# Sequence changes in a 93-residue minibinder against a Sel1 repeat family protein

The target was a bacterial Sel1 repeat family protein; the sequence used may be a single domain of it.

Target sequence: MILADYIAGEEANQRGDRQTAFQEFYAAAQKGDGRAYGKLGSMYLYGLGTKKDYHQAYIWFHMGYLTGERESERFRDAASSMMNRKEYLKAVDAAEIQRVKLNLGTEPPQQMPPKPNR

Starting binder sequence: NLLTPEEIEAAQKRLVEVLEQIIADMKRRGLPSKKLVEEAERVLKSAKPSDTKKVNEAANLLSEVAVRDNVSGEKFNDLMIEMFQLQNLLEQQ

Computed backbone of the complex, before any changes:
Amino acid sequence: MILADYIAGEEANQRGDRQTAFQEFYAAAQKGDGRAYGKLGSMYLYGLGTKKDYHQAYIWFHMGYLTGERESERFRDAASSMMNRKEYLKAVDAAEIQRVKLNLGTEPPQQMPPKPNR
Amino acid sequence: NLLTPEEIEAAQKRLVEVLEQIIADMKRRGLPSKKLVEEAERVLKSAKPSDTKKVNEAANLLSEVAVRDNVSGEKFNDLMIEMFQLQNLLEQQ
């Protein structure tokens, strides 16, 4: 269940059980719990509870971005900078597949303007 | 592309500086995982900037705190992204 998986992930994090936390956040994200998207992306990016995987980090940060998490856009772009063009295009294709699977829109909600550049 | 030895040394020193700023930021927050922050600081203080294993160990501990305790913020995220970019740059050498 969506709520149970995310909560279990948070509990595992609090006790330092990285592998259980990863498994629970992965399950929550696959079931469409948007709170898990950025968490999962970060765990792939840093290799927490899983091997570092910039391809997977890109996908899940992109899902977070599409749900309105502005931090996820910056971390997604950081992950993409680690990939050559071929790897990047594969990640873009995989992210589109995940977006459709999760029934997400093609762009973030437009309710808040972007922060101004300095 | 490969960095010169001088550029590698500068990147190593900058990474330590970034980690110190992350630690300082995290200490100001009073996080539940403060023991891990303290361990990261101890590991970092025990290392020369060229000690890639220890510097990365400290960085990994801080990454764990950020995820575990939901640490965020625009300036904090800037530091975390710079840490990530420097780790990758040095790893490619």

The structures and binding outcomes below were all computed by a structure prediction model; none was measured in the laboratory.

## Trial 1: Asn70Thr/Ile81Lys

The first parent was the starting design. Its Asn70, in the loop between helices 3 and 4, hydrogen-bonded to target Lys39. Its Ile81, on helix 4, packed against target Arg74 and Phe75. The trial made position 70 a threonine and position 81 a lysine.

The double mutant was expected to be a much weaker binder than the parent, which was kept. Neither new side chain was placed with confidence against the target, so no replacement contacts can be described. A likely contributor is charge: Lys81 put a positive group where a nonpolar side chain had sat beside the positive Arg74. The trial does not separate this from the loss of Asn70.

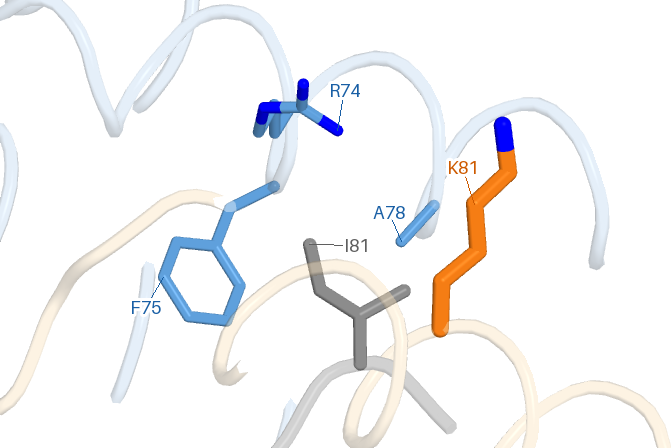
Close-up of Ile81Lys, with the old side chain in gray, the new one in orange and target residues Arg74, Phe75 and Ala78 in blue. Each close-up shows one of several predicted models, with close polar atoms joined by dashes; the text counts only contacts that most of the models share.

## Trial 2: Asn77Asp

Asn77 sat on binder helix 4 and packed against target Phe75. The mutation exchanged its neutral amide for a negatively charged carboxylate of nearly the same size.

The model expected binding about equal to the parent's, and the parent stayed in place. Asp77 still packed against Phe75, though its charge now lay close to that of target Glu71. The near-identical shape probably preserved the packing, and the nearby like charge carried no visible penalty.

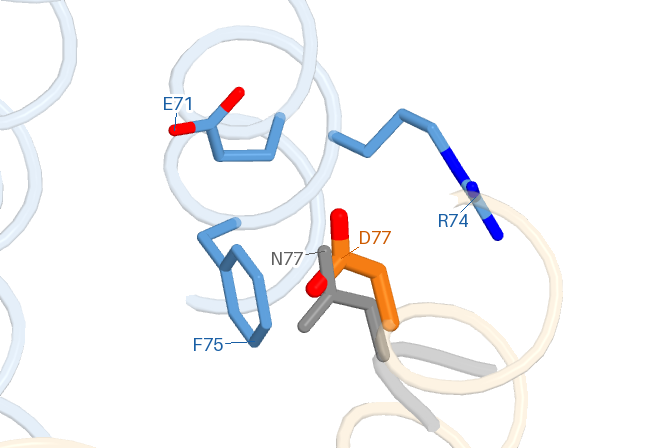
Close-up of Asn77Asp, with target residues Glu71, Arg74 and Phe75.

## Trial 3: Val67Tyr

Val67, on binder helix 3, packed against target Lys39 and Leu48, while its backbone hydrogen-bonded to Lys39. Tyrosine brought a far larger, aromatic side chain to the same place.

This variant was expected to be a much weaker binder, so Val67 was retained. Tyr67 actually touched more of the target: Asn13, Phe25, Lys39, Ser42, Met43 and Leu48. The backbone hydrogen bond to Lys39 was no longer seen, however, and binder Glu64 lost its packing against target Arg18. Tyrosine was probably too bulky for a space that suited valine, which shows that a longer list of contacts need not mean better predicted binding.

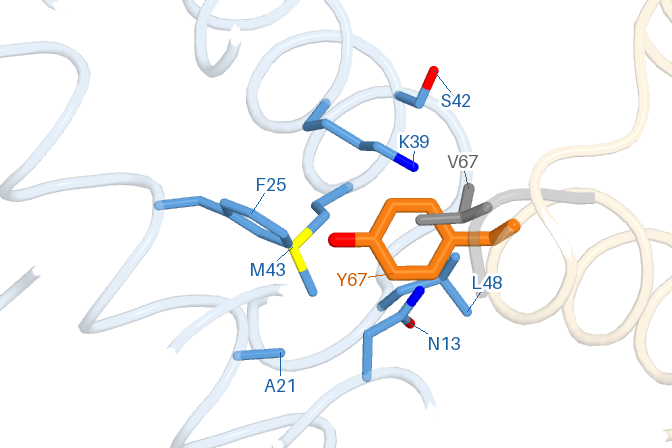
Close-up of Val67Tyr, with target residues Asn13, Phe25, Lys39, Ser42, Met43 and Leu48 among those drawn.

## Trial 4: Glu74Gln/Phe84Asp

Both positions were on binder helix 4. Glu74 only grazed target Arg74 and Lys115. Phe84 was more deeply engaged, packing against target Leu45, Tyr54, Ala78 and Met82. The mutations removed the charge at position 74 and replaced the aromatic ring at 84 with a short, negatively charged side chain.

Together they were expected to give a much weaker binder, and neither was carried forward. Asp84 formed a salt bridge with target Lys52 and a hydrogen bond to Tyr54, but its packing against Leu45, Ala78 and Met82 was gone. Gln74 still grazed Arg74. Elsewhere, Ile81 gained contact with Ala78 and Met80 lost contact with Phe75. One plausible reason is that a charge was poorly suited to the largely nonpolar surroundings of position 84, even with Lys52 in reach.

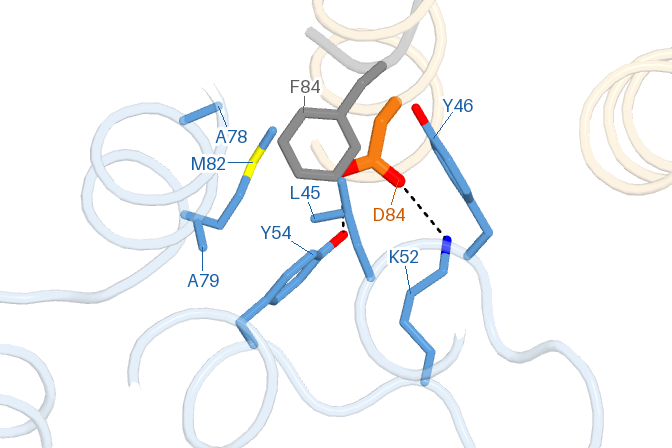
Close-up of Phe84Asp, with target residues Leu45, Lys52, Tyr54, Ala78 and Met82 among those drawn.

## Trial 5: Phe84Met/Gln85Lys

This trial returned to Phe84, with its packing against target Leu45, Tyr54, Ala78 and Met82, and made it methionine. The neighboring Gln85, which had no lasting contact with the target, became lysine.

The pair was expected to be a stronger binder, by a plain margin, and became the new parent with Met84 and Lys85. Met84 packed against Leu45 and Tyr46, and Lys85 against Met82. Ile81 gained Ala78, while Met80 lost Phe75. Methionine kept position 84 nonpolar, which probably helped it fit, but the contacts do not show which mutation brought the gain.

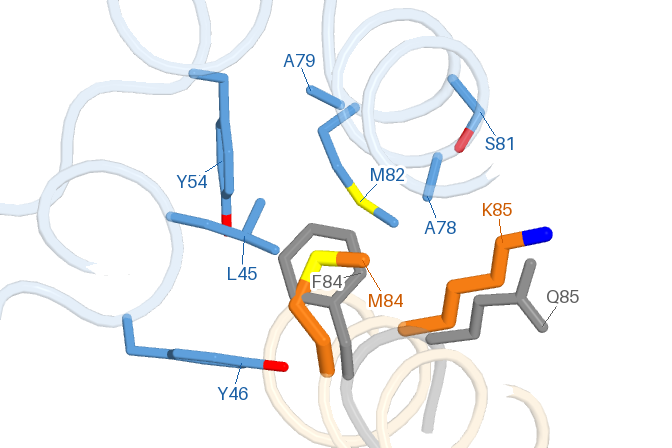
Close-up of Phe84Met/Gln85Lys, with target residues Leu45, Tyr46, Tyr54, Ala78 and Met82 among those drawn.

## Trial 6: Asn77Ala/Ile81Val

In the new parent, Asn77 hydrogen-bonded to target Glu71 and packed against Phe75. One helical turn along, Ile81 packed against target Arg74, Phe75 and Ala78. Alanine removed the amide at 77, and valine shortened the nonpolar side chain at 81.

The double mutant was expected to be a much weaker binder; Asn77 and Ile81 remained in the parent. Ala77 touched Arg74 and Phe75, but Val81 reached only Ala78. The backbone of binder Gly73 picked up a hydrogen bond to Glu71, and Met83 lost its packing against Tyr46. The smaller valine probably filled less of the space beside Arg74 and Phe75, although the share owed to Ala77 is unknown.

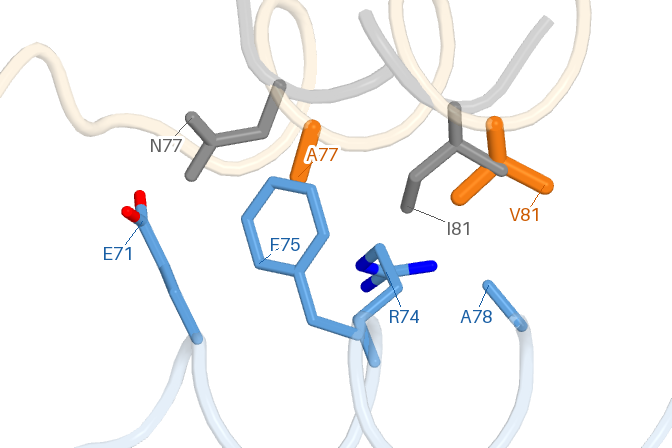
Close-up of Asn77Ala/Ile81Val, with target residues Glu71, Arg74, Phe75 and Ala78.

## Trial 7: Glu64Ala/Glu91Asp

Two salt bridges were tested at once. Glu64, on binder helix 3, paired with target Arg18 and packed against it; Glu91, near the end of helix 4, paired with target Lys52. Alanine removed the first charge, while aspartate kept the second on a shorter side chain.

No real change in binding was expected, and the parent stood. Both salt bridges disappeared: Ala64 had only slight contact with Arg18 and Leu48, and Asp91 only slight contact with Lys52. Ser63 gained packing against Leu48. The simplest reading is that these two charge pairs added little to the predicted binding, unless one mutation offset the other.

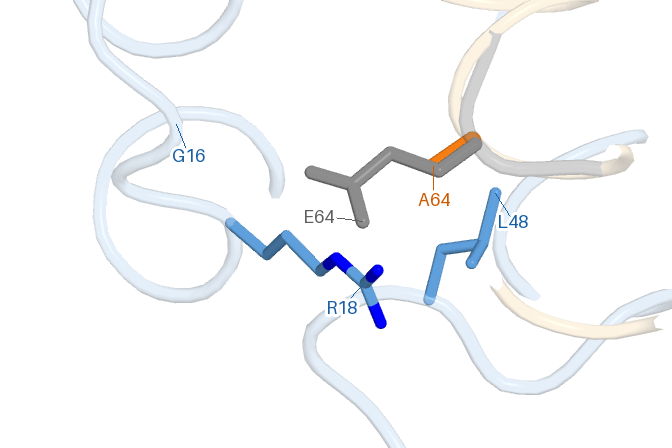
Close-up of Glu64Ala, with target residues Gly16, Arg18 and Leu48.

## Trial 8: Asn60Gln

Asn60, on binder helix 3, made only slight contact with target Leu48. Glutamine carries the same amide group on a side chain one carbon longer.

This single mutation was expected to make a plainly stronger binder, and Gln60 joined the parent. Its side chain hydrogen-bonded to the backbone of target Tyr46 and Gly47 and packed against Leu48, while Lys85 lost its packing against Met82. The extra length probably let the amide reach backbone groups that asparagine could not.

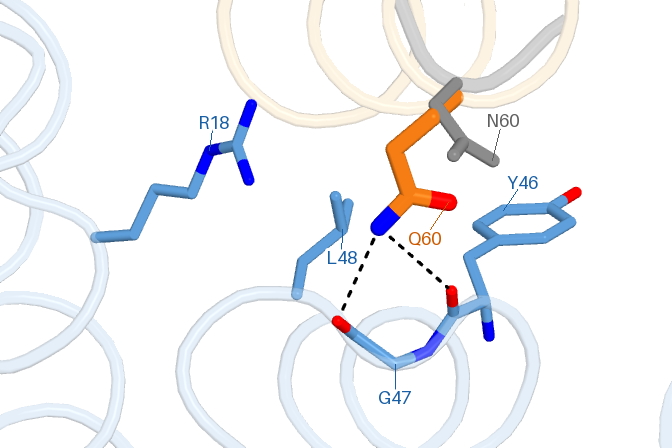
Close-up of Asn60Gln, with target residues Arg18, Tyr46, Gly47 and Leu48.

## Trial 9: Asn77Asp

The mutation from trial 2 was repeated in the improved parent, where Asn77 again packed against target Phe75.

Once more the variant was expected to bind about as well as the parent, which was left unchanged. Asp77 kept the packing against Phe75, and binder Ser72 lost a hydrogen bond to target Glu71. As before, the similar size of the two side chains probably explains why so little changed.

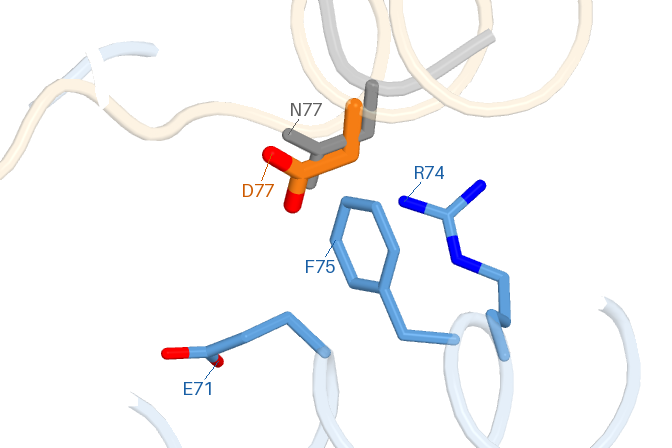
Close-up of Asn77Asp, with target residues Glu71, Arg74 and Phe75.

## Trial 10: Thr4Ser

Thr4 lay in a loop near the start of the binder and had no lasting contact with the target. Serine kept the hydroxyl group and dropped a methyl.

Predicted binding was essentially unchanged, and Thr4 was kept. Ser4 did not touch the target either. A hydrogen bond between binder Asn77 and target Glu71 appeared in this model, with no matching gain. A small change away from the interface would be expected to matter little.

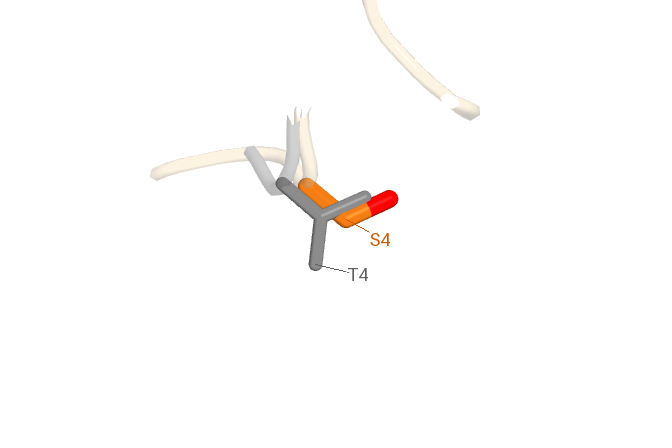
Close-up of Thr4Ser, where no target residue is close enough to be drawn.

## Trial 11: Glu64Asp/Arg68Ile

These positions lay one turn apart on binder helix 3. Glu64 packed against target Arg18 and formed a salt bridge with it. The side chain of Arg68 hydrogen-bonded to the backbone of target Asn13 and packed against that residue. Aspartate shortened the first side chain; isoleucine made the second nonpolar.

The result was expected to be a much weaker binder, and both original residues stayed. Asp64 preserved the salt bridge and the packing, whereas Ile68 kept only the packing against Asn13. Lys85 regained contact with Met82. Because isoleucine's side chain cannot hydrogen-bond, the lost link to the Asn13 backbone is the likelier cause, though the mutations were not tested apart.

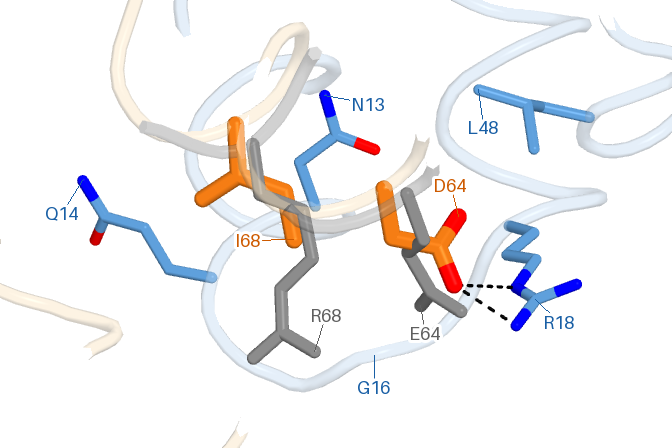
Close-up of Glu64Asp/Arg68Ile, with target residues Asn13, Gln14, Gly16, Arg18 and Leu48.

## Trial 12: Ser72Val

Ser72, in the loop before binder helix 4, hydrogen-bonded to target Glu71. Valine replaced its hydroxyl with a nonpolar side chain.

The variant was expected to match the parent, and Ser72 was retained. Val72 packed against Glu71 without the hydrogen bond, and Lys85 gained packing against Met82. That hydrogen bond seems to have contributed little to predicted binding.

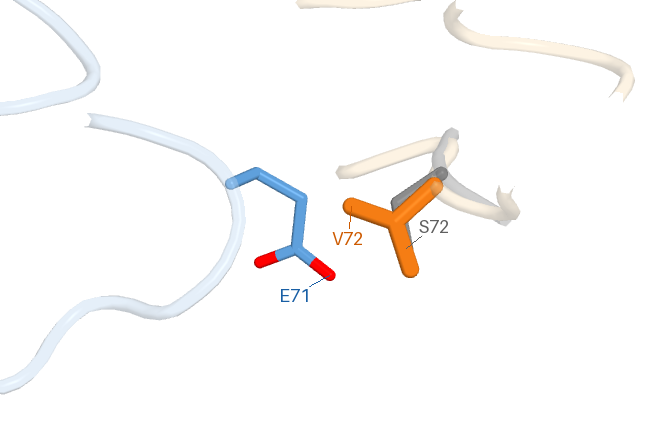
Close-up of Ser72Val, with target residue Glu71.

## Trial 13: Ser63Tyr/Lys85Ile

Ser63, on binder helix 3, packed against target Tyr46. Lys85, on helix 4, made slight contact with target Ser81 and Met82. The first became a large aromatic residue and the second a nonpolar, uncharged one.

This combination was expected to be a much weaker binder and was not carried forward. Tyr63 still packed against Tyr46, and Ile85 packed against Met82. Yet Gln60 lost its hydrogen bond to the Gly47 backbone, and Met83 its packing against Tyr46. The bulk of Tyr63 may have disturbed these neighbors, but the part played by Ile85 cannot be separated.

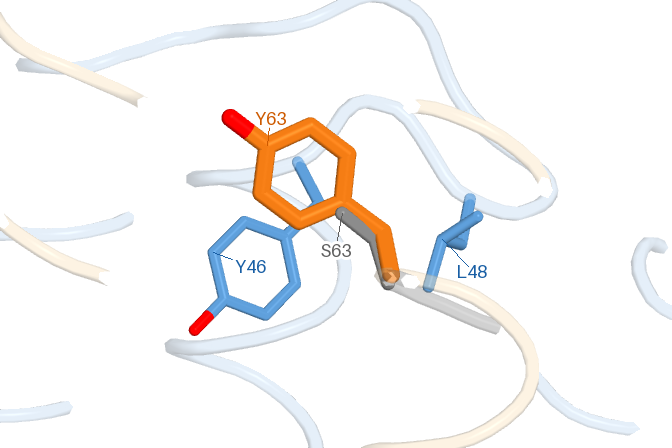
Close-up of Ser63Tyr, with target residues Tyr46 and Leu48.

## Trial 14: Glu64Tyr

Glu64 was the binder's partner for target Arg18, through both a salt bridge and packing. Tyrosine exchanged its charge for a large aromatic ring.

It was expected to be a much weaker binder, so Glu64 stayed. Tyr64 hydrogen-bonded to the backbone of target Asn13 and packed against Gly16 and Arg18. Gln60 turned from the Gly47 backbone to a hydrogen bond with Arg18, and Arg68 gained packing against Gln14 and a hydrogen bond to its backbone. Since losing the charge in trial 7 had cost nothing visible, tyrosine's size is the more likely problem.

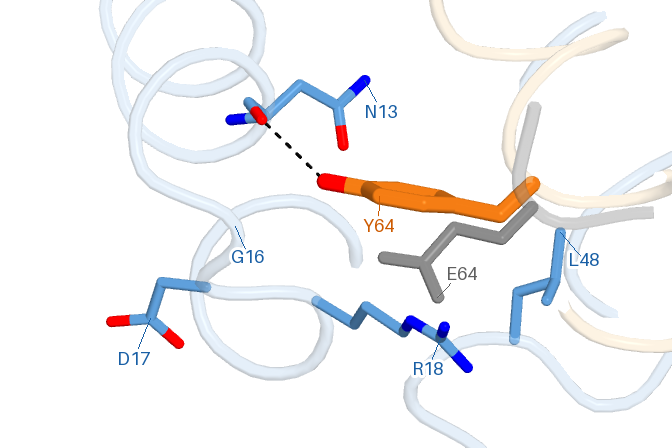
Close-up of Glu64Tyr, with target residues Asn13, Gly16, Asp17, Arg18 and Leu48.

## Trial 15: Ser72Ile/Glu91Tyr

Ser72 hydrogen-bonded to target Glu71, and Glu91 formed a salt bridge with target Lys52. Both polar side chains were replaced by larger ones, isoleucine in the loop and tyrosine near the end of helix 4.

The double mutant was expected to be a weaker binder, and the parent was kept. Neither Ile72 nor Tyr91 held a lasting contact with the target. The lost contacts alone do not explain the result, because similar losses in trials 7 and 12 had made no real difference.

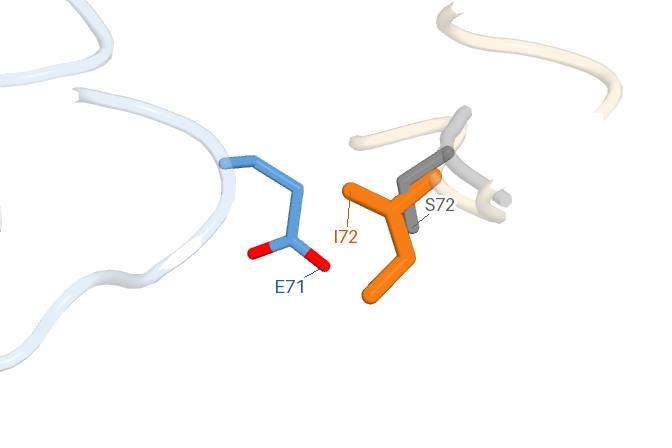
Close-up of Ser72Ile, with target residue Glu71.

## Trial 16: Met84Ser/Asn88His

Met84 packed against target Leu45 and Tyr46; one turn further along binder helix 4, Asn88 packed against target Met82. Serine made position 84 small and polar, while histidine placed an aromatic ring at 88.

The pair was expected to be a plainly stronger binder and became the parent, now with Ser84 and His88. Ser84 made only slight contact with Leu45, Tyr46 and Met82. His88 packed against Tyr54 and Met82, and its side chain hydrogen-bonded to the Met82 backbone. Asn77 also gained a hydrogen bond to Glu71. The new contacts of His88 are the likelier source of the gain, but the mutations were never tested separately.

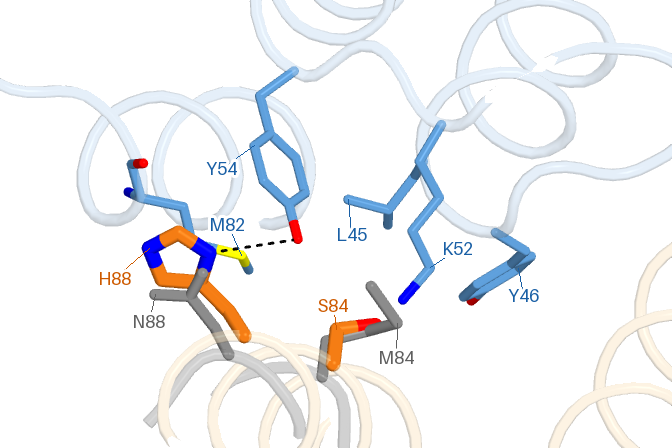
Close-up of Met84Ser/Asn88His, with target residues Leu45, Tyr46, Lys52, Tyr54 and Met82.

## Trial 17: His88Asp

His88 packed against target Tyr54 and Met82 and hydrogen-bonded to the Met82 backbone. Aspartate replaced the ring with a short, negatively charged side chain.

The variant was expected to be a much weaker binder, and His88 was kept. Asp88 touched only Tyr54. Glu64 lost its packing against Arg18 and Glu91 its salt bridge with Lys52, while Gln60 gained contact with Arg18 and Glu74 with Arg74. The loss of both the ring and the hydrogen bond to Met82 probably accounts for much of the decline.

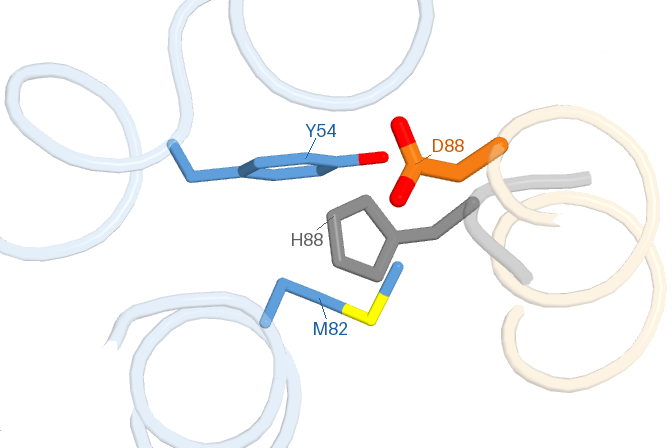
Close-up of His88Asp, with target residues Tyr54 and Met82.

## Final design

The best design was the parent from trial 16, which carried Asn60Gln, Phe84Ser, Gln85Lys and Asn88His relative to the start. It was expected to be a much stronger binder than the starting design.

Final binder sequence: NLLTPEEIEAAQKRLVEVLEQIIADMKRRGLPSKKLVEEAERVLKSAKPSDTKKVNEAAQLLSEVAVRDNVSGEKFNDLMIEMSKLQHLLEQQ

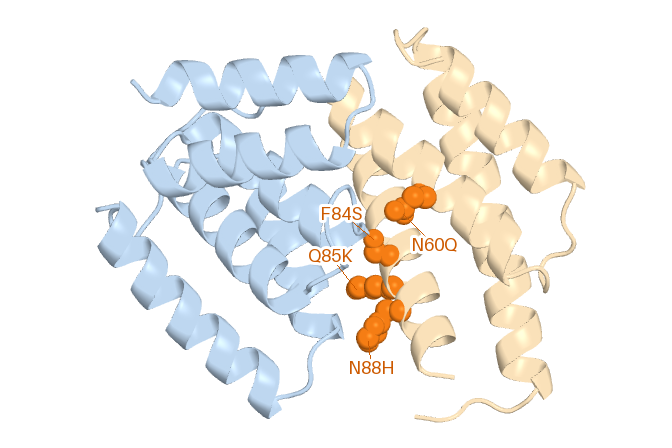
The whole final complex, with the target in pale blue, the binder in pale orange and the side chains that differ from the start as orange spheres.

## What this target wants from a binder

The predictions favor a binder that presents two helices and the loop between them. On helix 3, position 60 should carry a side chain long enough to hydrogen-bond to the target backbone near Gly47; glutamine did this and asparagine did not. Position 67 favors compact valine over tyrosine beside Lys39 and Leu48. Arginine at 68 appears valuable for its hydrogen bond to the Asn13 backbone, although its replacement was tested only alongside Glu64Asp.

On helix 4, position 81 favors isoleucine against Arg74, Phe75 and Ala78. Lysine and valine there both came with much weaker predicted binding, each time with a second mutation. Position 88 favors histidine, which reaches Tyr54 and Met82; aspartate was clearly worse in the direct comparison. Position 84 is less settled: methionine and serine each appeared in improved pairs, while aspartate appeared in a much weaker one. Avoiding a negative charge there is reasonable, but a large nonpolar side chain does not seem essential.

Some positions look tolerant. Asn77Asp was neutral twice, and Ser72Val was neutral once. Glu64 and Glu91 form salt bridges with Arg18 and Lys52, but losing both together cost nothing visible. Tolerance has limits, since tyrosine at 64 was much worse. The broader caution is to avoid bulky aromatic residues on the helix 3 face and to avoid judging a mutation by its number of new contacts: Val67Tyr and Glu64Tyr both gained contacts and were still predicted to bind much less well.